Researcher: The surface to cover on this target, the DUF924 domain-containing protein from Gammaproteobacteria bacterium, is mostly helical, with aromatic, greasy and charged side chains close together. The binder is a 71-residue helical minibinder.
Target sequence: MYGSLIEYWFSDEVSARWFNSTPEFDRQLLARYGETWQLARQGELDSWCDIAVGSLAMVILLDQCPLNMFRGSAKSFSTEARSRETARAAIDQGFDQDLTASQKSFLYMPFMHSEDLDDQALALKLFDQPGLEENLRFSRHHYGIVERFGRFPHRNEILGRKSTDSEVEYLNSKQGFKG
Starting binder sequence: MSPERAERIFRRLFDFILARDTPRARSLAYALGYIFRQFGNLEVALDLLEEYDPELGREVREEYERLVEEE

A model of the two together, with the target as the first chain:
């Protein structure tokens, strides 16, 4: 049920773990929503997207939950494209208009995860509103990376992609080794 | 550094920043966590935090170096 996912995700307990997760929380989330994620992947939960709260739950399930459930694996990115499709459809229907800033931040986040520059540009526009100033700052950084390289170089190894010379130079500078 | 070790160190840095108990500290802790989650690389997250707030970012990097030695 999408309503219970929303209540769970935004609860005090879980929201404390959004950006400060633990292996125990990751296992708990996998146990709780791993099967639901599989159903969503198979198209069994598409009716969630008929309303605003269901669309938000789908985006969180497809974009955010894999980062916990499949940490360190390429599988963690496997449903990002579908999350962006879901988010775009929700926005086109005006479902984001009454969401809180916190809820909007999750609905829009799949665009900032995209290696498509048009999606990154959309993220910049979406985050440019009151309450989302930090998201906009992060979106600008992500935009700059995709504008420069056409992709996220830090994902190359996990995705089995060969880094270009300029990406290797970038990755070495970002790992703090400057002599 | 293994993903598990990076996550443990991140969590301690997150708490280290939050111990300041200010709205700015909360914003910067969220920034660290957001960047680390997006990039999956703690060094990149630390670099970007230093760009956002050089003074706090340096303190966080010093604590990071201490934690790496400890573990």
């Amino acid at each position: 049920m999408y309503g219970s996912l929303i209540e769970y995700w935004f609860s005090d307990e879980v929201s404390a773990r959004w950006f400060n997760s633990t292996p125990e929380f990751d296992r708990q989330l996998l146990a709780r929503y791993g099967e639901t994620w599989q159903l969503a992947r198979q198209g069994e939960l598409d009716s969630w997207c008929d309303i605003a709260v269901g669309s938000l739950a789908m985006v969180i399930l497809l974009d955010q939950c894999p980062l916990n459930m499949f940490r360190g694996s390429a599988k963690s990115f496997s449903t990002e494209a579908r999350s962006r499709e879901t988010a775009r459809a929700a926005i086109d229907q005006g479902f984001d208009q009454d969401l809180t800033a916190s809820q909007k931040s999750f609905l829009y986040m799949p665009f900032m995860h995209s290696e498509d520059l048009d999606d990154q540009a959309l993220a910049l526009k979406l985050f440019d509103q009151p309450g989302l100033e930090e998201n906009l700052r992060f979106s600008r950084h992500h935009y700059g990376i995709v504008e420069r390289f056409g992709r996220f170089p830090h994902r190359n190894e996990i995705l089995g992609r060969k880094s270009t010379d300029s990406e290797v130079e970038y990755l070495n500078s970002k790992q703090g080794f400057k002599g | 550094m293994s993903p598990e070790r990076a996550e443990r160190i991140f969590r301690r840095l997150f708490d280290f920043i939050l111990a300041r108990d200010t709205p700015r500290a909360r914003s910067l802790a969220y920034a660290l966590g957001y960047i680390f989650r997006q990039f999956g690389n703690l060094e990149v997250a630390l670099d970007l935090l230093e760009e956002y707030d050089p003074e706090l970012g340096r303190e966080v990097r010093e604590e990071y170096e201490r934690l790496v030695e400890e573990e």
What holds them together at the outset?

Modeller: Everything said here about binding, structures and outcomes alike, comes from computed predictions, not measurements. In the starting model, the binder's helix 1 lays Phe10 and Phe14 on the target's Asn20. Helix 2 is the core: Tyr34 meets the target's Phe19, Met109, Met112 and Phe138, Phe39 sits on His142, Ile145 and His154, and Arg37 hydrogen-bonds around Gln64. Helix 3 adds Leu48 on His141 and Tyr52 on Arg137. This is the first baseline.

Researcher: Start on helix 3, near the target's C-terminal end. What does the variant with Glu43Lys and Val44Leu do?

Modeller: It is predicted to bind more weakly, so the baseline stays. Before the change, Glu43 packs against the target's Gln175 and Val44 just grazes Lys174. No dependable pose emerges for the variant, so its new contacts can't be read. One possible reason is that Lys43 puts a positive charge near the target's Lys174.

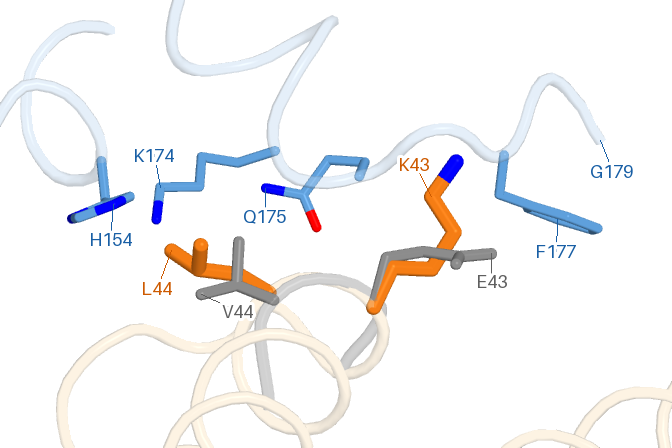
Binder mutations Glu43Lys and Val44Leu, old side chains gray and new ones orange, near the target's His154, Lys174, Gln175, Phe177 and Gly179 in blue. Here and below, any dashes link polar atoms that lie close in one sampled model; the discussion ignores those that don't recur across predictions.

Researcher: Next, a triple: Arg11Ser on helix 1, with Gln38Ala and Phe39Asn on helix 2.

Modeller: Computed binding goes down, and the baseline is kept. Arg11 only skims the target's Asn20, Ser21 and Thr22, but Gln38 hydrogen-bonds to His113 and Phe39 covers His142, Ile145 and His154. The replacements have no trustworthy placement. Asn39 is smaller and more polar than Phe, which probably suits that greasy contact less, though the three effects can't be separated.

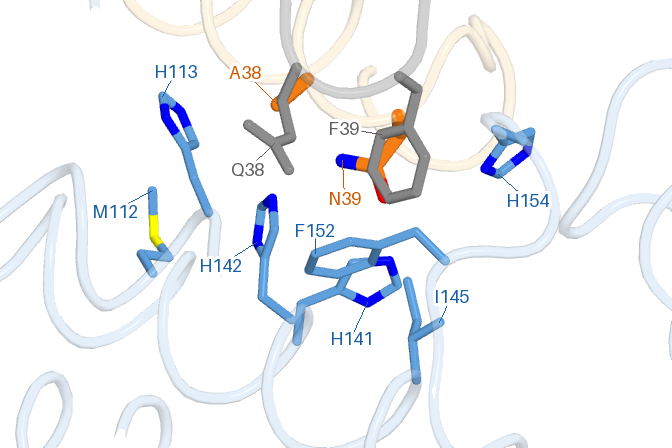
Gln38Ala and Phe39Asn on the binder, beside the target's Met112, His113, His141, His142, Ile145, Phe152 and His154.

Researcher: What if Gln38 becomes an acid instead? The variant is Gln38Glu with Asp47Glu.

Modeller: Predicted affinity is lower, and the baseline stands. Gln38 starts with its hydrogen bond to the target's His113, while Asp47, on helix 3, lightly touches Lys174. Asp47Glu keeps the negative charge and only lengthens the side chain. With no reliable pose for the pair, the contacts don't explain the drop.

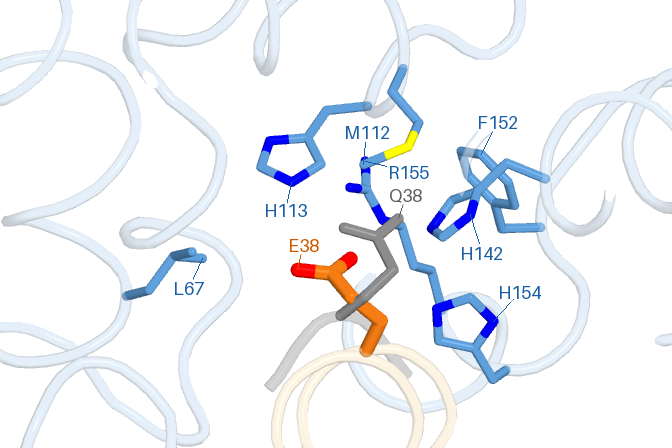
Gln38Glu on the binder, with the target's Leu67, Met112, His113, His142, Phe152, His154 and Arg155.

Researcher: Staying on helix 3, consider Asp47Arg together with Leu48Ile.

Modeller: This variant is predicted to destabilize the complex and isn't carried forward. Asp47 lies near the target's Lys174, and Leu48 packs on His141. The model can't place the new side chains securely. Arg47 would set like charges close together at Lys174, a plausible cost, but Leu48Ile may contribute too.

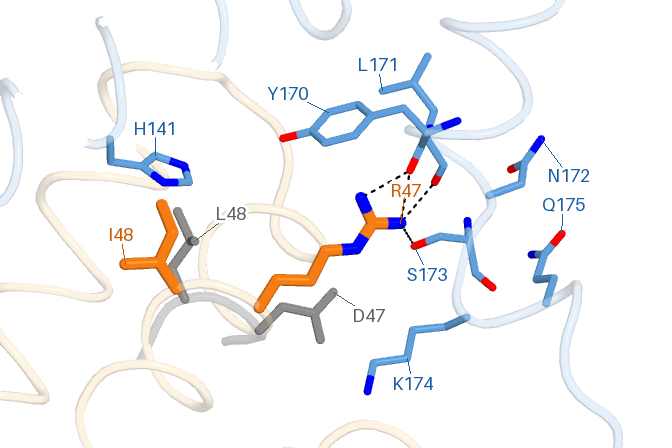
Asp47Arg and Leu48Ile on the binder, facing the target's His141, Tyr170, Leu171, Asn172, Ser173, Lys174 and Gln175.

Researcher: Now a single mutation further along helix 3: Tyr52Asp.

Modeller: Predicted binding is weaker, and here the effect belongs to one mutation. Tyr52 rests on the target's Arg137. Asp52 carries a charge opposite to arginine's, yet that doesn't rescue the prediction, which yields no settled interface. The likely loss is the broad surface of the aromatic ring. The baseline is unchanged.

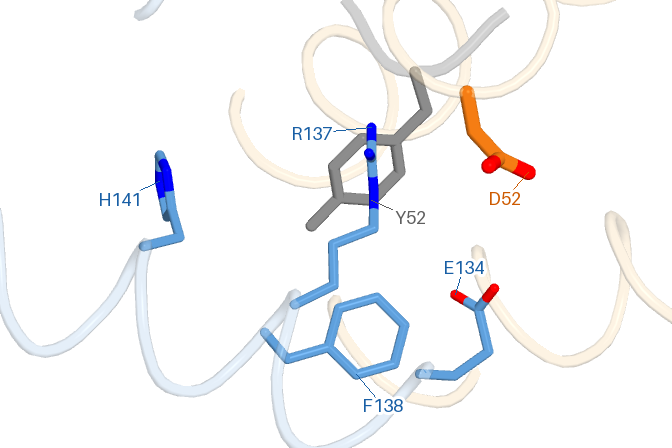
Tyr52Asp on the binder, near the target's Glu134, Arg137, Phe138 and His141.

Researcher: Two phenylalanines next, one on helix 1 and one on helix 2: Phe14Asn and Phe39Leu.

Modeller: The variant is predicted to bind more weakly than the baseline, which remains. Phe14 packs on the target's Asn20, and Phe39 on His142, Ile145 and His154. How the substitutes sit is unclear. Leu39 stays greasy but has no ring, so aromatic surface may matter here; Phe14Asn changes at the same time, so that is only a suggestion.

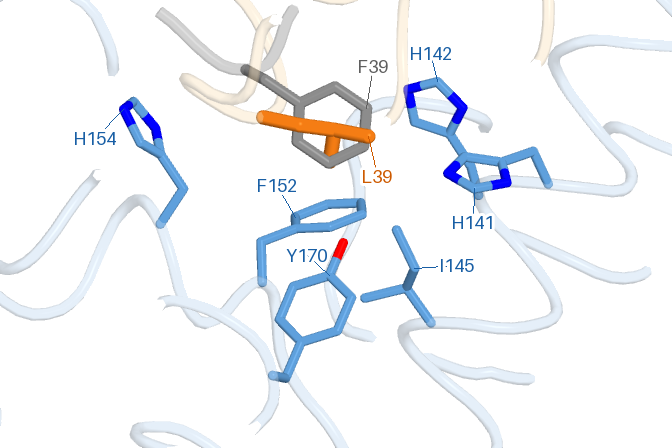
Phe39Leu on the binder, against the target's His141, His142, Ile145, Phe152, His154 and Tyr170.

Researcher: And a variant spanning three helices: Phe10Tyr, Arg37Val and Tyr52Thr?

Modeller: Computed binding goes down, leaving the baseline in place. Phe10 packs on Asn20 and Tyr52 on Arg137, both on the target. Arg37 does the most: it hydrogen-bonds to the side chains of Gln64 and Asn68 and to the backbone of Trp18 and Gln64, and packs on Phe19 and Leu67. The variant's own contacts are too uncertain to describe. Valine's side chain can't form hydrogen bonds, which may account for part of the loss.

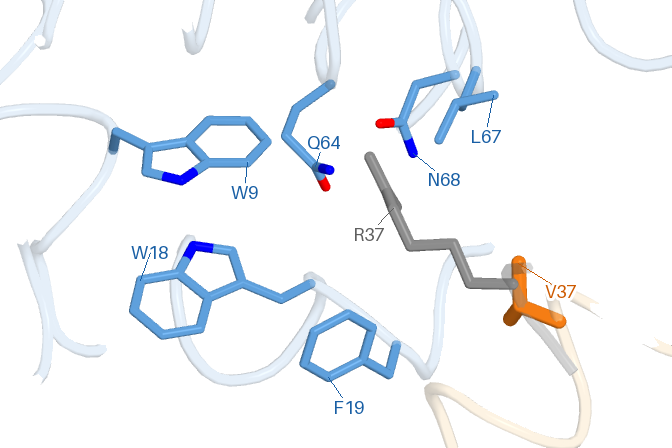
Arg37Val on the binder, among the target's Trp9, Trp18, Phe19, Gln64, Leu67 and Asn68.

Researcher: Consider Arg11Tyr, Ser27Lys and Glu43Leu, one mutation on each of the first three helices.

Modeller: Predicted binding is essentially unchanged, so the baseline stays. This pose can be read. Tyr11 packs on the target's Asn20 and hydrogen-bonds to the backbone of Ser21. Lys27 loses Ser27's hydrogen bond to Glu134, and Leu43 trades Gln175 for glancing contact with Tyr170, Leu171 and Ser173. Elsewhere, binder Glu51 gains a salt bridge with Arg137, while Glu7 loses one with Arg71. Gains and losses may roughly cancel.

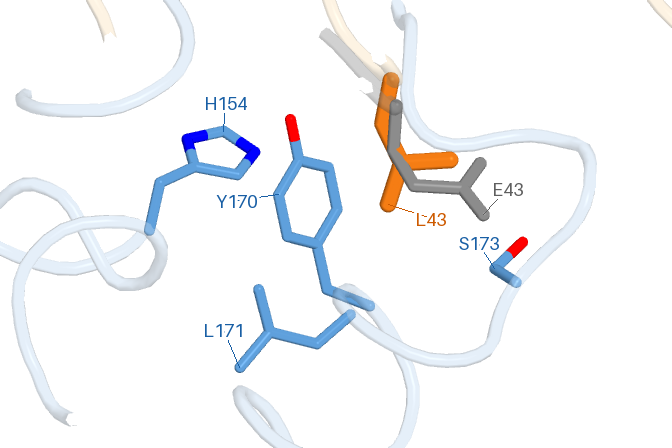
Glu43Leu near the target's His154, Tyr170, Leu171 and Ser173, with the old binder laid onto the new pose.

Researcher: What about the centre of helix 2, with Tyr34His alone?

Modeller: It is predicted to destabilize the complex, and the baseline holds. Tyr34 packs on four target residues: Phe19, Met109, Met112 and Phe138. Histidine keeps a ring, but a smaller and more polar one, probably a poorer match for such greasy neighbors. Its actual position isn't resolved with any confidence.

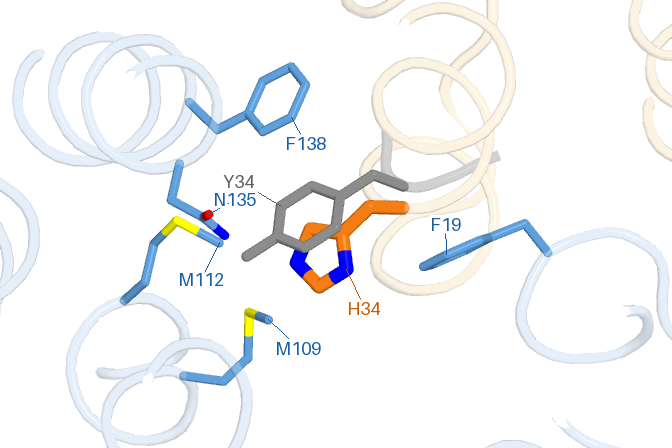
Tyr34His on the binder, surrounded by the target's Phe19, Met109, Met112, Asn135 and Phe138.

Researcher: Gln38Glu again, this time with Phe36Tyr.

Modeller: Predicted affinity is lower, and neither mutation is kept. Phe36 has no steady contact with the target, whereas Gln38 hydrogen-bonds to His113. The result resembles the earlier Gln38Glu variant, but each has a partner mutation, and the contacts give no clear cause.

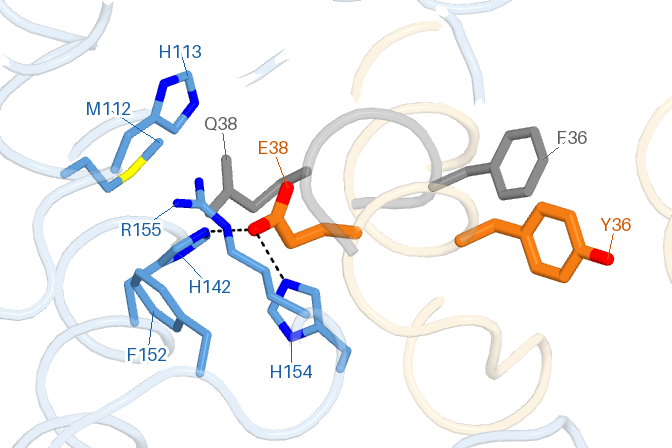
Gln38Glu and Phe36Tyr on the binder, with the target's Met112, His113, His142, Phe152, His154 and Arg155.

Researcher: Then Phe14Tyr on helix 1 with Gly33Ala on helix 2?

Modeller: The prediction is again weaker binding, and the baseline is retained. Phe14 packs on the target's Asn20, and Gly33 brushes Phe19. Both mutations add atoms, a hydroxyl on one and a methyl on the other, so crowding is possible. Without a dependable pose, that can't be checked or assigned to either.

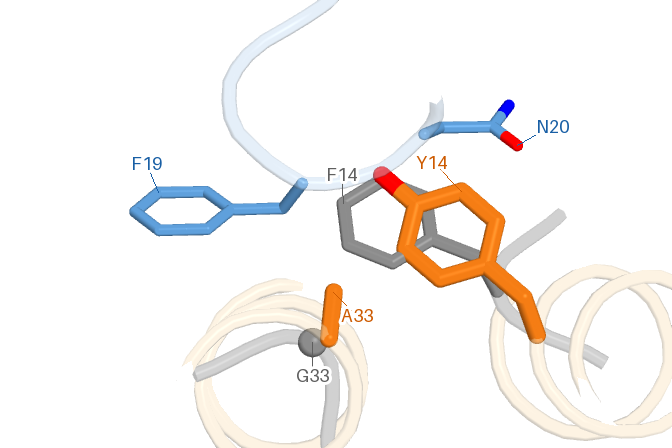
Phe14Tyr and Gly33Ala on the binder, next to the target's Phe19 and Asn20.

Researcher: Return to position 44 on helix 3, with Val44Tyr by itself.

Modeller: Predicted binding is far stronger, and this variant becomes the new baseline. Val44 barely reaches the target's Lys174. Tyr44 packs on His141, His142 and His154 and hydrogen-bonds to His142. A large aromatic side chain that can also hydrogen-bond plausibly suits this cluster of histidines. Around it, Arg11 gains a hydrogen bond to Asn20 and Phe39 packs on Arg155, while Glu7 gives up its salt bridge with Arg71 and packs on Pro23.

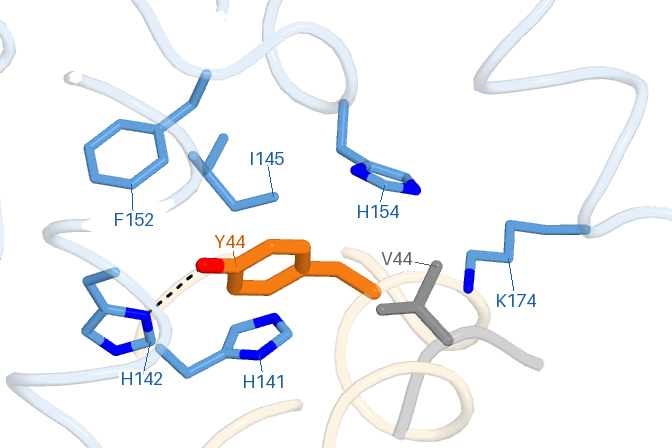
Val44Tyr on the binder, among the target's His141, His142, Ile145, Phe152, His154 and Lys174.

Researcher: On that baseline, what do Tyr44Arg and Tyr52Arg do together?

Modeller: The pair is predicted to bind far more weakly, so both tyrosines stay. Tyr44 has its histidine contacts, and Tyr52 now packs on the target's Arg137 and hydrogen-bonds to its backbone. The arginines find no convincing arrangement. Replacing two aromatic rings with positive charges, one of them beside Arg137, is a likely problem, but the shares can't be divided.

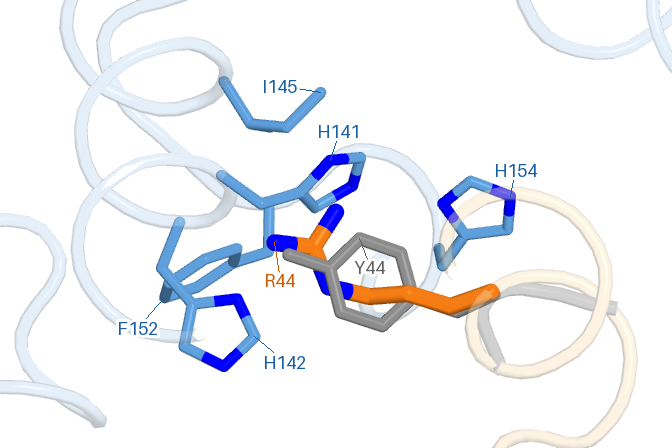
Tyr44Arg laid onto the earlier design's pose, near the target's His141, His142, Ile145, Phe152 and His154.

Researcher: Pro3Ser, at the start of helix 1, with Ala31Met on helix 2?

Modeller: Computed binding goes down sharply, and the baseline survives. Pro3 packs on the target's Gly72 and Ala31 on Phe138. Methionine is much longer than alanine and may not fit against Phe138, though no reliable pose shows this and Pro3Ser could also contribute.

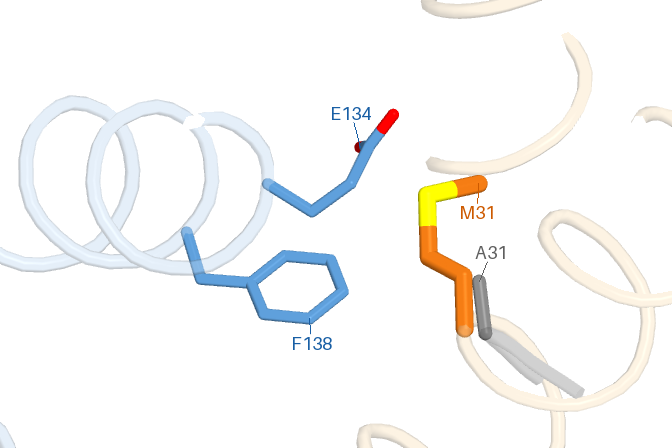
Ala31Met on the binder, facing the target's Glu134 and Phe138.

Researcher: Next, Tyr52Phe on helix 3 with Arg61Asp on helix 4.

Modeller: This variant is predicted to bind more tightly and becomes the baseline. Phe52 loses Tyr52's hydrogen bond to the backbone of Arg137 but packs on both Arg137 and Phe138, and a greasier ring may suit Phe138. Arg61 only grazes the target's Lys174, and Asp61 has no steady contact. Binder Asp47 also gains a hydrogen bond to Tyr170. The credit is shared.

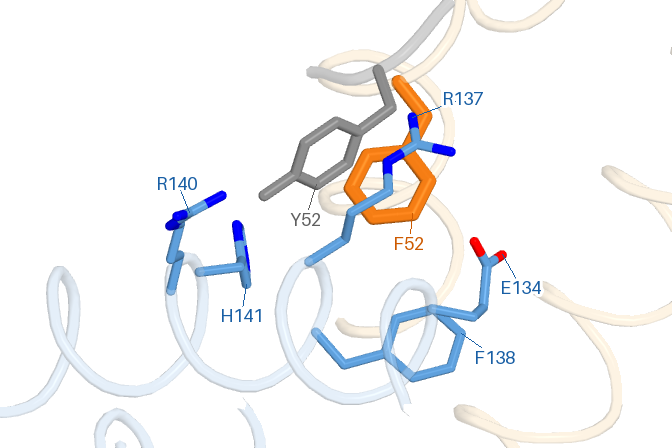
Tyr52Phe on the binder, beside the target's Glu134, Arg137, Phe138, Arg140 and His141.

Researcher: Two trims to alanine now: Ile35Ala on helix 2 and Asp47Ala on helix 3.

Modeller: The pair is predicted to stabilize the complex, so it is carried forward. That is surprising from the contacts alone: Asp47 gives up a salt bridge with the target's Lys174 and hydrogen bonds to His141 and Tyr170, and Ala47 packs on Phe177 instead. Ala35 still packs on Phe138. The whole pose shifts, with Arg24 forming a salt bridge to Glu134 and Arg26 a hydrogen bond to Ser15. Smaller side chains may permit that shift, but the contacts don't prove it.

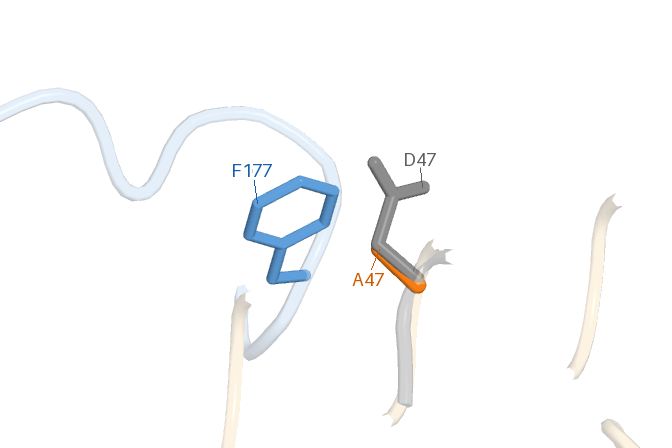
Asp47Ala near the target's Phe177, with the old binder laid onto the new pose.

Researcher: With that pose as the baseline, take Leu28Lys, Gln38Glu and Glu43Asp.

Modeller: Predicted binding is stronger, and all three mutations are kept. Lys28 forms a salt bridge with the target's Glu134, despite sitting near Arg137. Glu38 swaps Gln38's hydrogen bond to His142 for one to His154, plus a salt bridge with Arg155. Asp43 packs on Phe177 and Lys178 and hydrogen-bonds to the backbone of Lys178. Arg24 loses its salt bridge with Glu134. The new pairings of opposite charge probably help, but no single mutation can claim the gain.

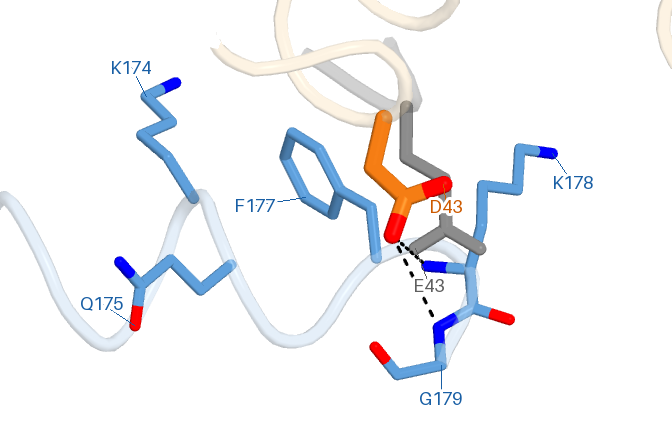
Glu43Asp on the binder, near the target's Lys174, Gln175, Phe177, Lys178 and Gly179.

Researcher: Which design is the best overall?

Modeller: This latest one, which is predicted to bind far more tightly than the starting design.
Final binder sequence: MSPERAERIFRRLFDFILARDTPRARSKAYALGYAFREFGNLDYALALLEEFDPELGREVDEEYERLVEEE

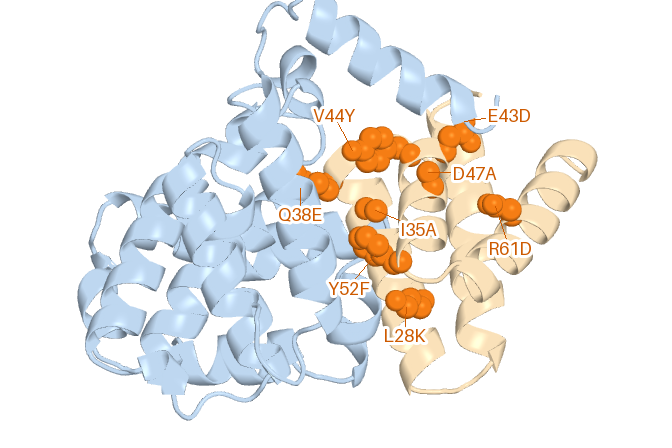
The whole final complex, target pale blue and binder pale orange, with side chains that differ from the start shown as orange spheres.

Researcher: So what does this target want from a binder?

Modeller: The predictions favor aromatic side chains at three binder positions above all. Position 44 wants tyrosine by the target's histidines, the clearest single gain. Position 34 favors tyrosine over histidine against Phe19 and Met112. Position 52 wants a ring by Arg137 and Phe138: aspartate alone fails there, and threonine and arginine do poorly in combinations. Phe39, Phe14 and Arg37 also look worth keeping, though every test of them includes other mutations.

Researcher: And charge, and things to avoid?

Modeller: Match charges to the neighbors: a lysine at 28 faces Glu134, and an acid at 43 sits by Lys178. Glu38 depends on context, appearing in two weaker variants on the starting design and a stronger one after the pose shifts. Small residues at 31, 35 and 47 fit the final model. The predictions advise against positive charge at 44 and 52, and more tentatively at 43 and 47, and against a bulky side chain at 31.